The target was the Na+-translocating membrane potential-generating system MpsC domain-containing protein from Pleurocapsales.

Target sequence: MNKKVIRTKEIENLLSQKIRDAYQDRLEHKLDKVSYKLFDHTLVVMLEGITTSPEKVLRNNDRIYLANQVREVIDNVMQSQIQEIIEEVFDIKVVDFLSDTTIDNNLTGAIAIFEFKPNSI

Starting nanobody, numbered sequentially along the chain: QVQLVESGGGLVRTGGSLRLSCAASGSLSLVYSMKWYRQAPGLQREWIATILGDEHVYYASSVEGRFTGSRENEETVYLYLNNLEPEDTAVYYCEVLDVLKKERYWGQGTQVTVSS

Structure prediction before any mutation:
């Protein structure tokens, strides 16, 4: 295994650490796992263990609609944070970012589409 | 301090080829993306390629198919310039972002001159 492959894993670990830190800082929540794969112009990110304690309380007390509204806000806020982290780490502008959460599987999936050039022009 | 040094520029005829190198030295913490830009006289600096540590390379449309970027390691990248045209005459610069320090570094540039 050459140095380039090893340092690629260091960047992937940095991306994971920054995403975990964002969830800790904004939500006081610890993710179980962060994984990602880059192919062509697309970065796929998978987050496991995304359901926060307040959401569990709401769902356990039959406040499902309210829990869903909370999830929607969390996802929108964290989506912008994840996008900014990706742009920082890869130094490439993200032109499209899609995410969705499956509560039953405690999983958020995200797709970032890269623009070819930096933020100018 | 961190320094970037471009090399490999020179004078070539139309249709010729060159290999540019960029080497970073000094106290870099973590670098993943290295980029190539060029600036022709009287024009704004133009992005031409981004080279990632996992071998993904992205190109500006003006050079796609003629230029090839590659990376030897986290501090060294190459740019292969093929089928050069007079419009490719420019000073070629590399840029690196140290992701942990959040600092960008530029080289001094290497001149490429393409004669007809």
């Amino acid at each position: 295994m050459n140095k380039k492959v090893i340092r690629t894993k260091e960047i992937e670990n940095l991306l994971s650490q920054k995403i975990r830190d964002a969830y800790q800082d904004r939500l006081e929540h610890k993710l179980d796992k962060v994984s990602y794969k880059l192919f062509d112009h697309t970065l796929v990110v998978m987050l496991e263990g995304i359901t926060t304690s307040p959401e569990k309380v709401l769902r356990n007390n039959d406040r499902i609609y309210l829990a869903n509204q909370v999830r929607e806000v969390i996802d929108n806020v964290m989506q912008s944070q994840i996008q900014e982290i990706i742009e920082e780490v890869f130094d490439i502008k993200v032109v499209d970012f899609l995410s969705d959460t499956t509560i039953d599987n405690n999983l958020t999936g995200a797709i970032a589409i890269f623009e070819f050039k930096p933020n100018s022009i | 301090q961190v320094q970037l040094v471009e090399s490999g520029g020179g004078l070539v005829r139309t249709g010729g080829s060159l290999r540019l190198s960029c080497a970073a030295s000094g106290s870099l913490s973590l670098v993943y993306s290295m980029k190539w830009y060029r600036q022709a006289p009287g024009l704004q600096r133009e992005w031409i390629a981004t080279i990632l540590g996992d071998e993904h390379v992205y190109y500006a449309s003006s050079v796609e198919g003629r230029f090839t970027g590659s990376r030897e390691n986290e501090e060294t990248v190459y740019l292969y310039l093929n089928n050069l045209e007079p419009e490719d005459t420019a000073v070629y610069y590399c840029e690196v972002l140290d992701v942990l320090k959040k600092e960008r570094y530029w080289g001094q540039g290497t001149q490429v001159t393409v004669s007809s």

All structures and binding outcomes described here were computed rather than measured.

## Candidate 1

Ser33Leu in CDR1 and Leu52Ile in CDR2 together scored below the starting design. Leu33 packed against target Phe90 and Asp91, which serine had only grazed, while residue 52 moved from target Ile92 to Phe90. The nanobody shifted, bringing its Val31 against target Ile11 in place of Leu30 and Tyr32. Closer packing at one position may have come at its neighbors' expense, and neither substitution was kept.

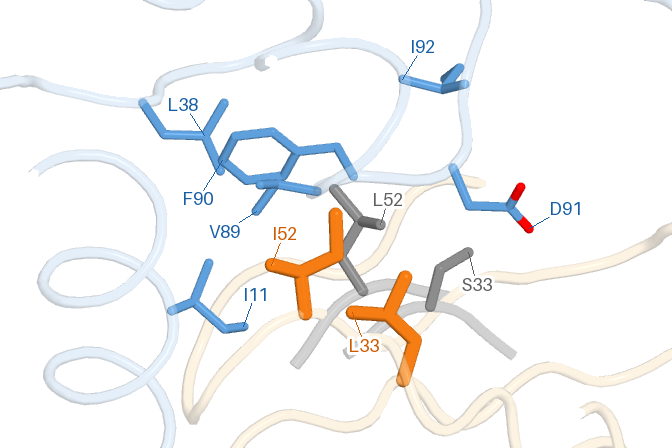
Ser33Leu and Leu52Ile near target Phe90, Asp91 and Ile92, with old side chains in gray, new ones in orange and target residues in blue. The close-ups each come from a single predicted structure, whose polar contacts are dashed; a bond that most other predictions lack is treated as absent in the text.

## Candidate 2

With Ser33Asn and Asp54Glu, predicted binding was improved over the starting design. Unlike serine, Asn33 hydrogen-bonded to the backbone of target Phe90 and Asp91, a role suited to an amide that can both donate and accept hydrogen bonds. Asp54 had made only marginal contacts, whereas the longer Glu54 rested on target Ile6. Either substitution could have contributed, and both were carried forward in the best design so far.

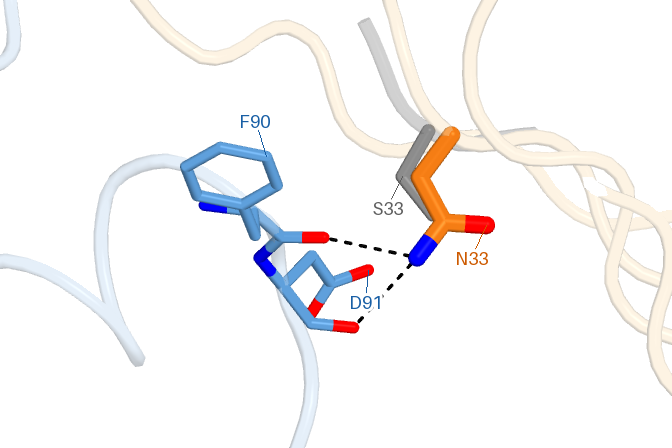
Ser33Asn beside target Phe90 and Asp91.

## Candidate 3

The pair Tyr32Leu and His56Asn was disfavored by the calculation. Tyr32 had spanned target Ile6, Thr8, Ile11 and Phe90, but leucine reached only Ile11 and Phe90. Asn56 largely gave up the packing of histidine on target Leu38. The smaller side chains apparently covered these mostly nonpolar surfaces less well than the rings, and both were discarded.

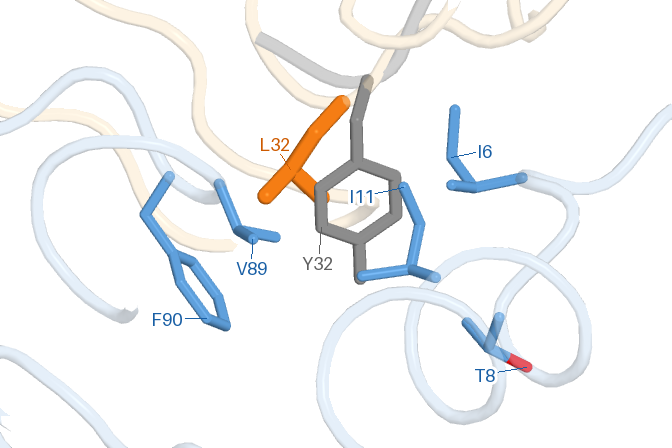
Tyr32Leu among target Ile6, Thr8, Ile11 and Phe90.

## Candidate 4

Lys35Asn, combined with Leu97Phe in CDR3, reduced predicted binding. Lys35 had formed a salt bridge with target Asp91 and a hydrogen bond to its backbone, whereas the short, neutral asparagine made no lasting contact. Phe97 lay against the same aspartate, as leucine had. Loss of the lysine was therefore the likelier cause, and the pair was not retained.

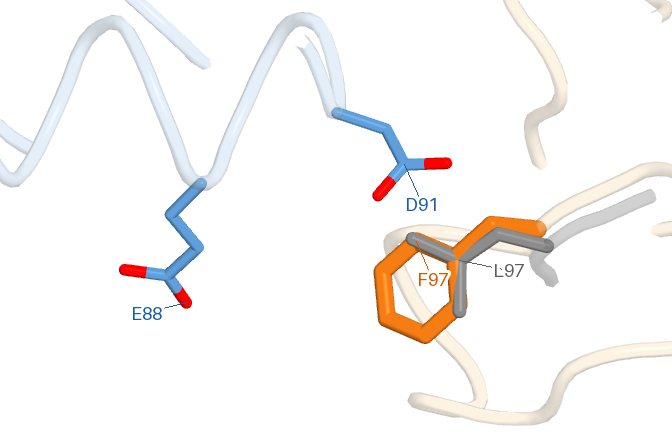
Leu97Phe near target Glu88 and Asp91.

## Candidate 5

A candidate carrying His56Lys and Lys102Arg scored below the best design so far and was set aside. Arg102 preserved the salt bridge to target Glu88, as expected when the charge is conserved. Lys56, however, lost the packing on target Leu38 and only brushed Asp40. A positive charge near that acid seemed a poor exchange for the histidine ring.

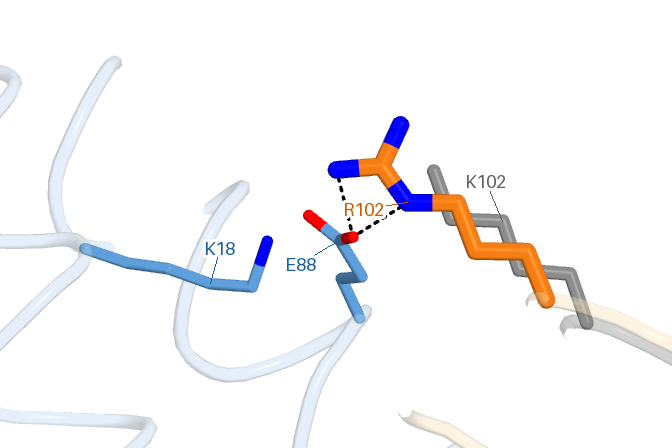
Lys102Arg with target Lys18 and Glu88.

## Candidate 6

Tyr32Pro and Asn33Ile greatly reduced predicted binding and were dropped. The calculation found no reliable placement for the nanobody, so new contacts could not be assigned. Proline restricts the backbone and lacks the broad ring of tyrosine, while an isoleucine side chain cannot hydrogen-bond to the backbone of target Phe90 and Asp91. Either change might have unsettled CDR1.

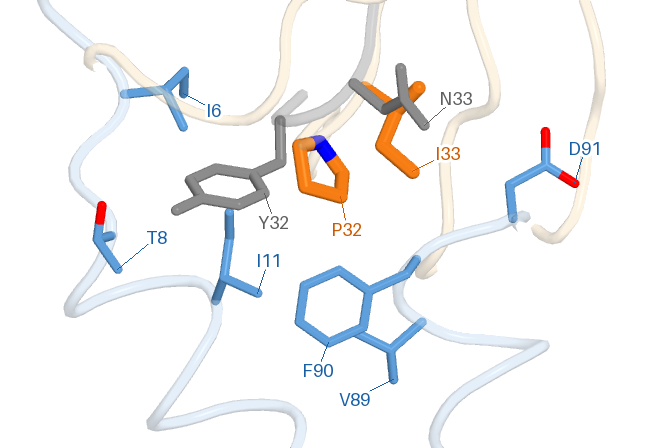
Tyr32Pro and Asn33Ile with target Ile11, Phe90 and Asp91.

## Candidate 7

After Ser29Glu and Leu97His, predicted binding was essentially unchanged. Residue 29 bonded to target Arg7 through its own backbone, which glutamate did just as serine had. His97 took over the packing of leucine against target Asp91. The preserved contacts probably explained the tolerance, and the best design so far stayed as it was.

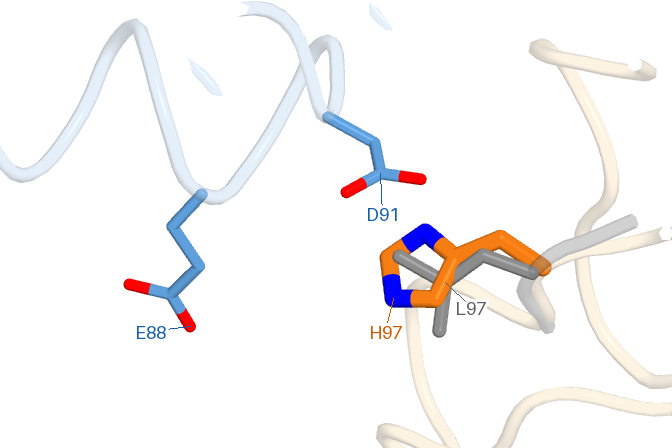
Leu97His near target Glu88 and Asp91.

## Candidate 8

Leu30Phe with Tyr58Met was strongly disfavored and was not kept. Phe30 retained the contacts of leucine with target Arg7, Glu10 and Ile11. Met58 packed against target His41, Ile92 and Phe114 but lost the hydrogen bond from tyrosine to the Asp40 backbone. Although nanobody His56 gained a bond to that backbone, Asn33 lost its hold on target Asp91. These changes pointed toward position 58 without isolating it.

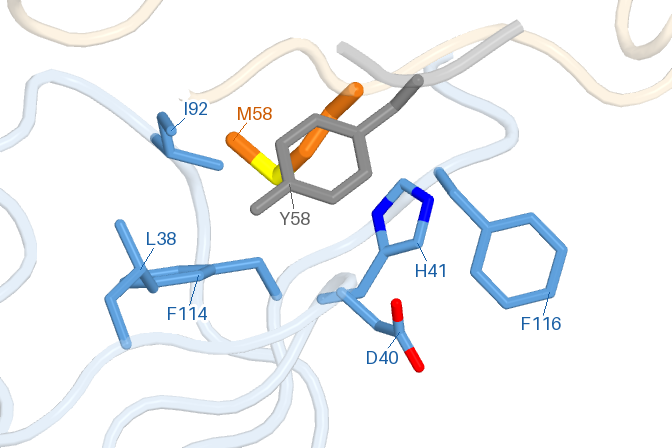
Tyr58Met among target Asp40, His41, Ile92 and Phe114.

## Candidate 9

When Leu52Ile was paired with Lys102Asn, the candidate scored below the best design so far. Residue 52 left target Phe90 for Phe116, and neutral Asn102 lost the salt bridge to target Glu88. Isoleucine branches closer to the backbone than leucine and may have fitted poorly both here and in candidate 1, though the missing charge could also have mattered. Neither substitution was adopted.

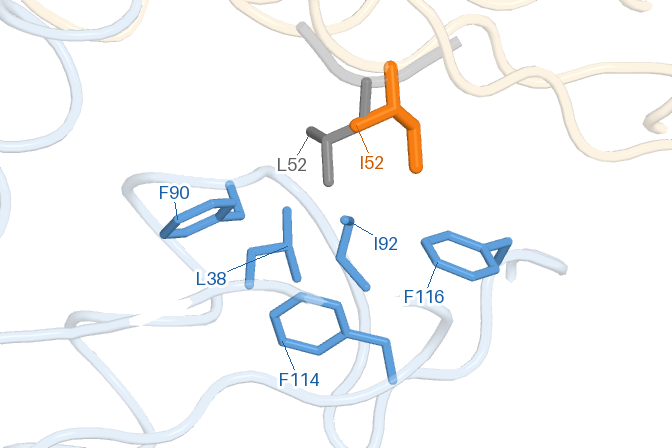
Leu52Ile near target Phe90, Ile92 and Phe116.

## Candidate 10

Tyr58Asp and Val99Leu brought a large reduction in predicted binding and were discarded. Asp58 hydrogen-bonded to target His41, but the bond to the Asp40 backbone disappeared and the nanobody changed position. Residue 99 only skimmed target Leu14 and Val89 before and after, making the loss of tyrosine the more plausible cause.

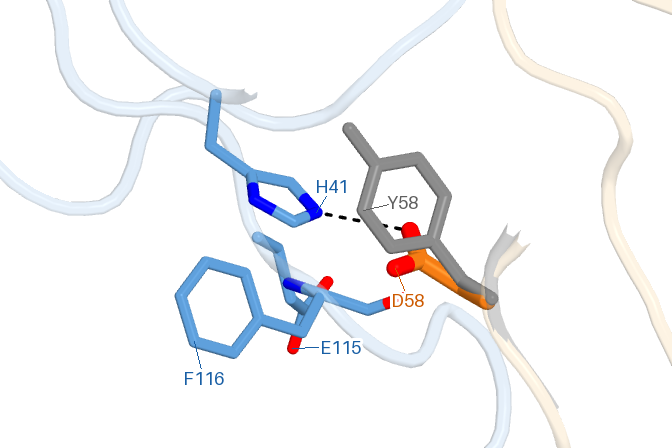
Tyr58Asp near target His41 and Phe116, with the old nanobody superimposed on the new pose.

## Candidate 11

The combination of Gly53Arg and Arg104Tyr scored far below the best design so far and was abandoned. Tyr104 hydrogen-bonded to target Asp91 and packed against it, but a neutral ring could not reproduce the salt bridge of arginine. Arg53 added bulk with only glancing contacts. The cost may have come from the lost charge pair, the lost flexibility of glycine, or both.

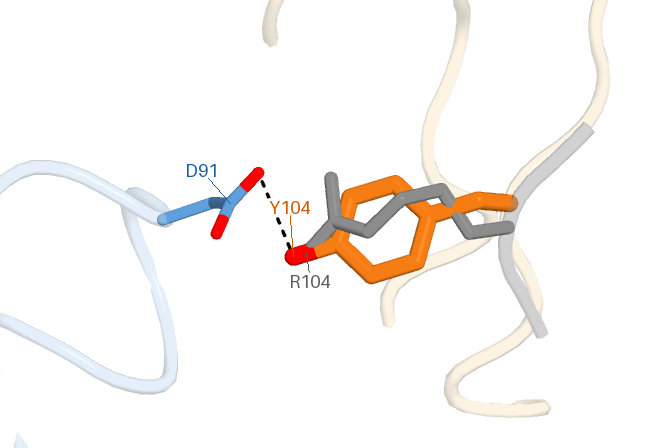
Arg104Tyr beside target Asp91.

## Candidate 12

Ser29Arg and Tyr32Ile were disfavored by the calculation and went no further. Arg29 no longer made the backbone hydrogen bond to target Arg7, suggesting that even a backbone contact can be sensitive to side-chain changes. Ile32 lay on target Ile11 and Val89, giving up Ile6, Thr8 and Phe90. Like leucine, it appeared to lack the reach of tyrosine.

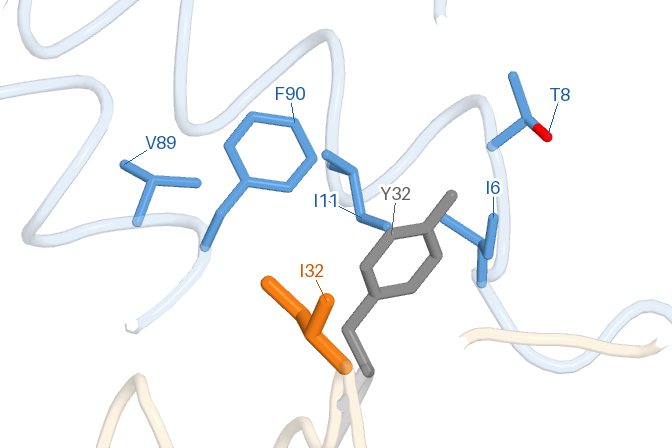
Tyr32Ile among target Ile6, Ile11, Val89 and Phe90.

## Candidate 13

With Ser29Trp and Tyr58Ile, predicted binding was sharply reduced. Trp29 lost the backbone bond to target Arg7, Ile58 kept only the packing on target His41, and the nanobody shifted. As with methionine and aspartate, residue 58 no longer bonded to target Asp40, strengthening the inference that tyrosine suited this site. The pair was rejected.

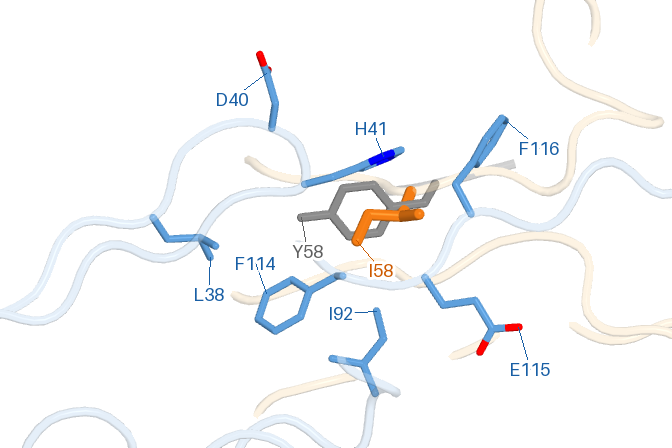
Tyr58Ile near target Asp40, His41 and Phe116.

## Candidate 14

Val31Ile and Tyr59Met together scored above the best design so far, and both were carried forward. Their own contacts did not explain the result: Ile31 merely grazed target Arg7, and residue 59 had no persistent contact in either form. Elsewhere, nanobody Tyr32 gained a hydrogen bond to target Thr8, and nanobody Lys35 gained packing on target Asp91, so the benefit may have been indirect.

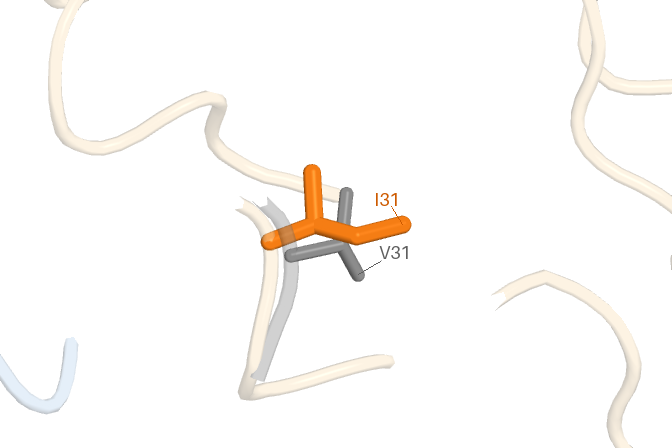
Val31Ile, with no target residue close enough to be drawn.

## Candidate 15

Leu30Glu plus His56Trp was heavily disfavored and was not retained. Trp56 packed widely, adding target residues such as Ile11, Leu15 and Phe90 to Leu38. However, charged Glu30 lost the packing of leucine on target Arg7, Glu10 and Ile11, and the nanobody shifted, breaking the hydrogen bonds of its Ser29 and Tyr32. The large ring may have won its contacts by displacing CDR1.

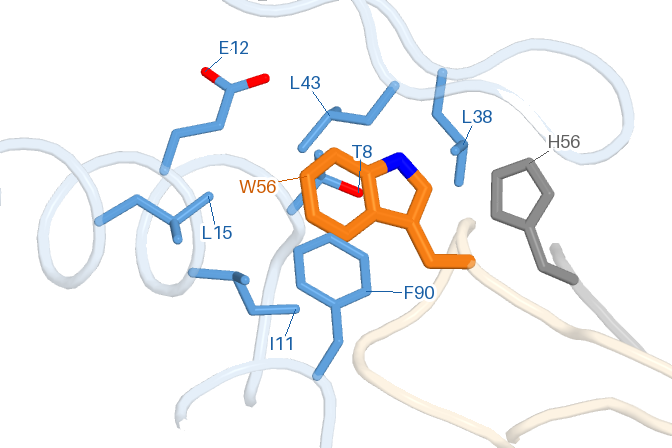
His56Trp among target Ile11, Leu15, Leu38 and Phe90.

## Candidate 16

Introducing Thr50Glu and Leu52Lys greatly reduced predicted binding, and both were dropped. Thr50 had rested on target Ile92, and Leu52 on target Phe90 and Ile92. No dependable arrangement emerged for the new complex. A likely reason was the cost of stripping water from charged side chains to place them on a hydrophobic patch.

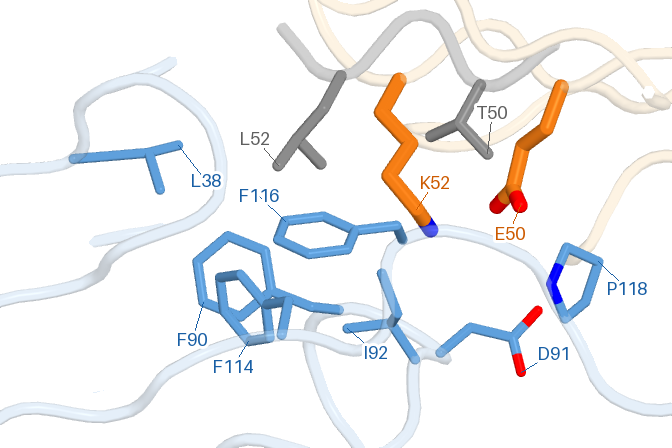
Thr50Glu and Leu52Lys with target Phe90, Ile92 and Phe116.

## Candidate 17

The candidate with Tyr32Trp and Asn33Met scored far below the best design so far and was set aside. Its position on the target was too uncertain to define contacts. Tryptophan is bulkier than tyrosine and has no hydroxyl to offer target Thr8, while methionine lacks the amide suited to the backbone of target Phe90 and Asp91. Either difference could have been responsible.

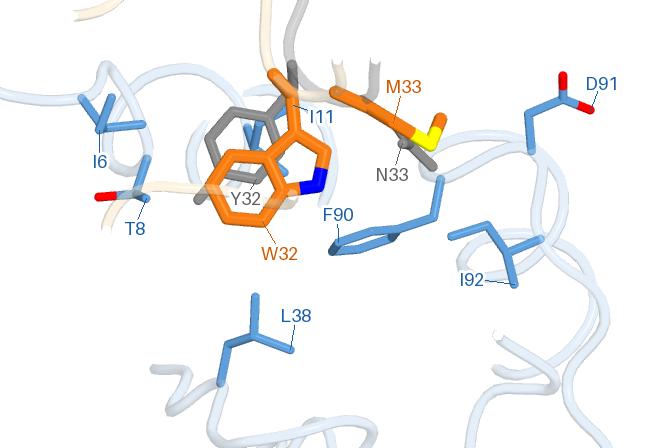
Tyr32Trp and Asn33Met with target Thr8, Phe90 and Asp91.

## Candidate 18

Tyr32His and Val99Arg were strongly disfavored, and neither was kept. Again the complex could not be modelled with confidence. Histidine offers less nonpolar surface than tyrosine for target Ile6, Ile11 and Phe90, and arginine put a charge where valine had met target Leu14. Both changes plausibly weakened hydrophobic packing.

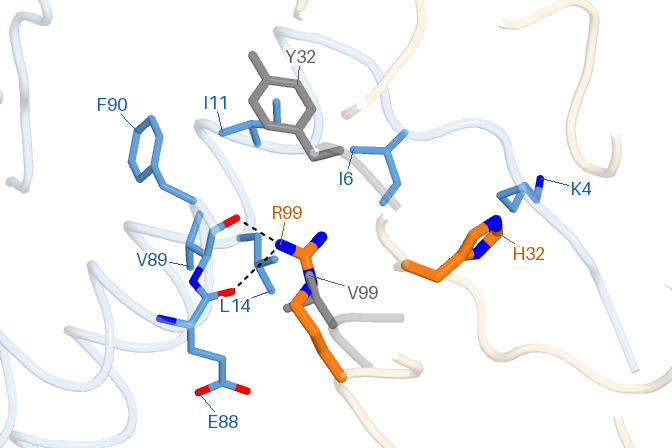
Tyr32His and Val99Arg with target Ile6, Ile11, Leu14 and Phe90.

## The resulting design and the target's preferences

Candidate 14 was the best overall. It carried Val31Ile, Ser33Asn, Asp54Glu and Tyr59Met, scored far above the starting design, and had a confidently predicted interface.

Final sequence: QVQLVESGGGLVRTGGSLRLSCAASGSLSLIYNMKWYRQAPGLQREWIATILGEEHVYMASSVEGRFTGSRENEETVYLYLNNLEPEDTAVYYCEVLDVLKKERYWGQGTQVTVSS

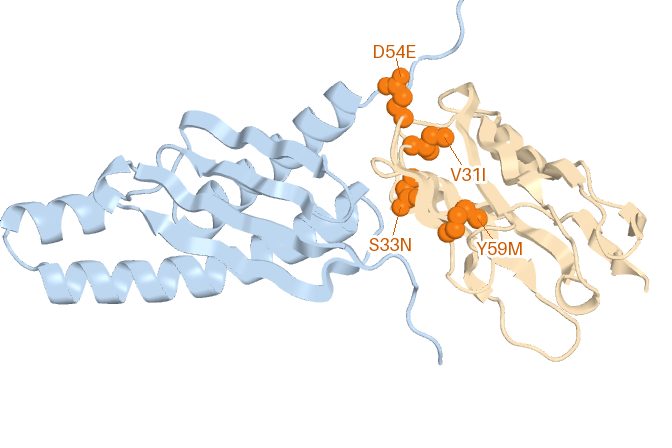
The final complex, with the target in pale blue, the nanobody in pale orange and the side chains that differ from the start as orange spheres.

Because substitutions came in pairs, preferences at single positions remained inferences. Around target Asp91, the predictions favored polar and positive partners: asparagine at nanobody position 33 for the target backbone, and Lys35 and Arg104 for salt bridges. Position 102 could pair with target Glu88 through either lysine or arginine.

On the nonpolar surfaces, the predictions favored uncharged side chains of matching shape. Nanobody Leu30 and Tyr32 covered the region around target Ile11, Thr50 and Leu52 met target Ile92, and His56 lay on target Leu38. Nanobody Tyr58 combined ring packing on target His41 with a hydrogen bond to the target's Asp40 backbone. Framework Glu72, Glu74 and Glu75 complemented target Lys3, Arg7 and Lys4, although they were never varied.

The changes to avoid, as judged by the calculation, were replacing Tyr32, His56 or Tyr58, removing the amide at position 33, neutralizing positions 35, 102 or 104, and placing charges at the packing positions 30, 50, 52 or 99. The predictions favored modest substitutions that added hydrogen bonds and packing while leaving these nanobody residues in place.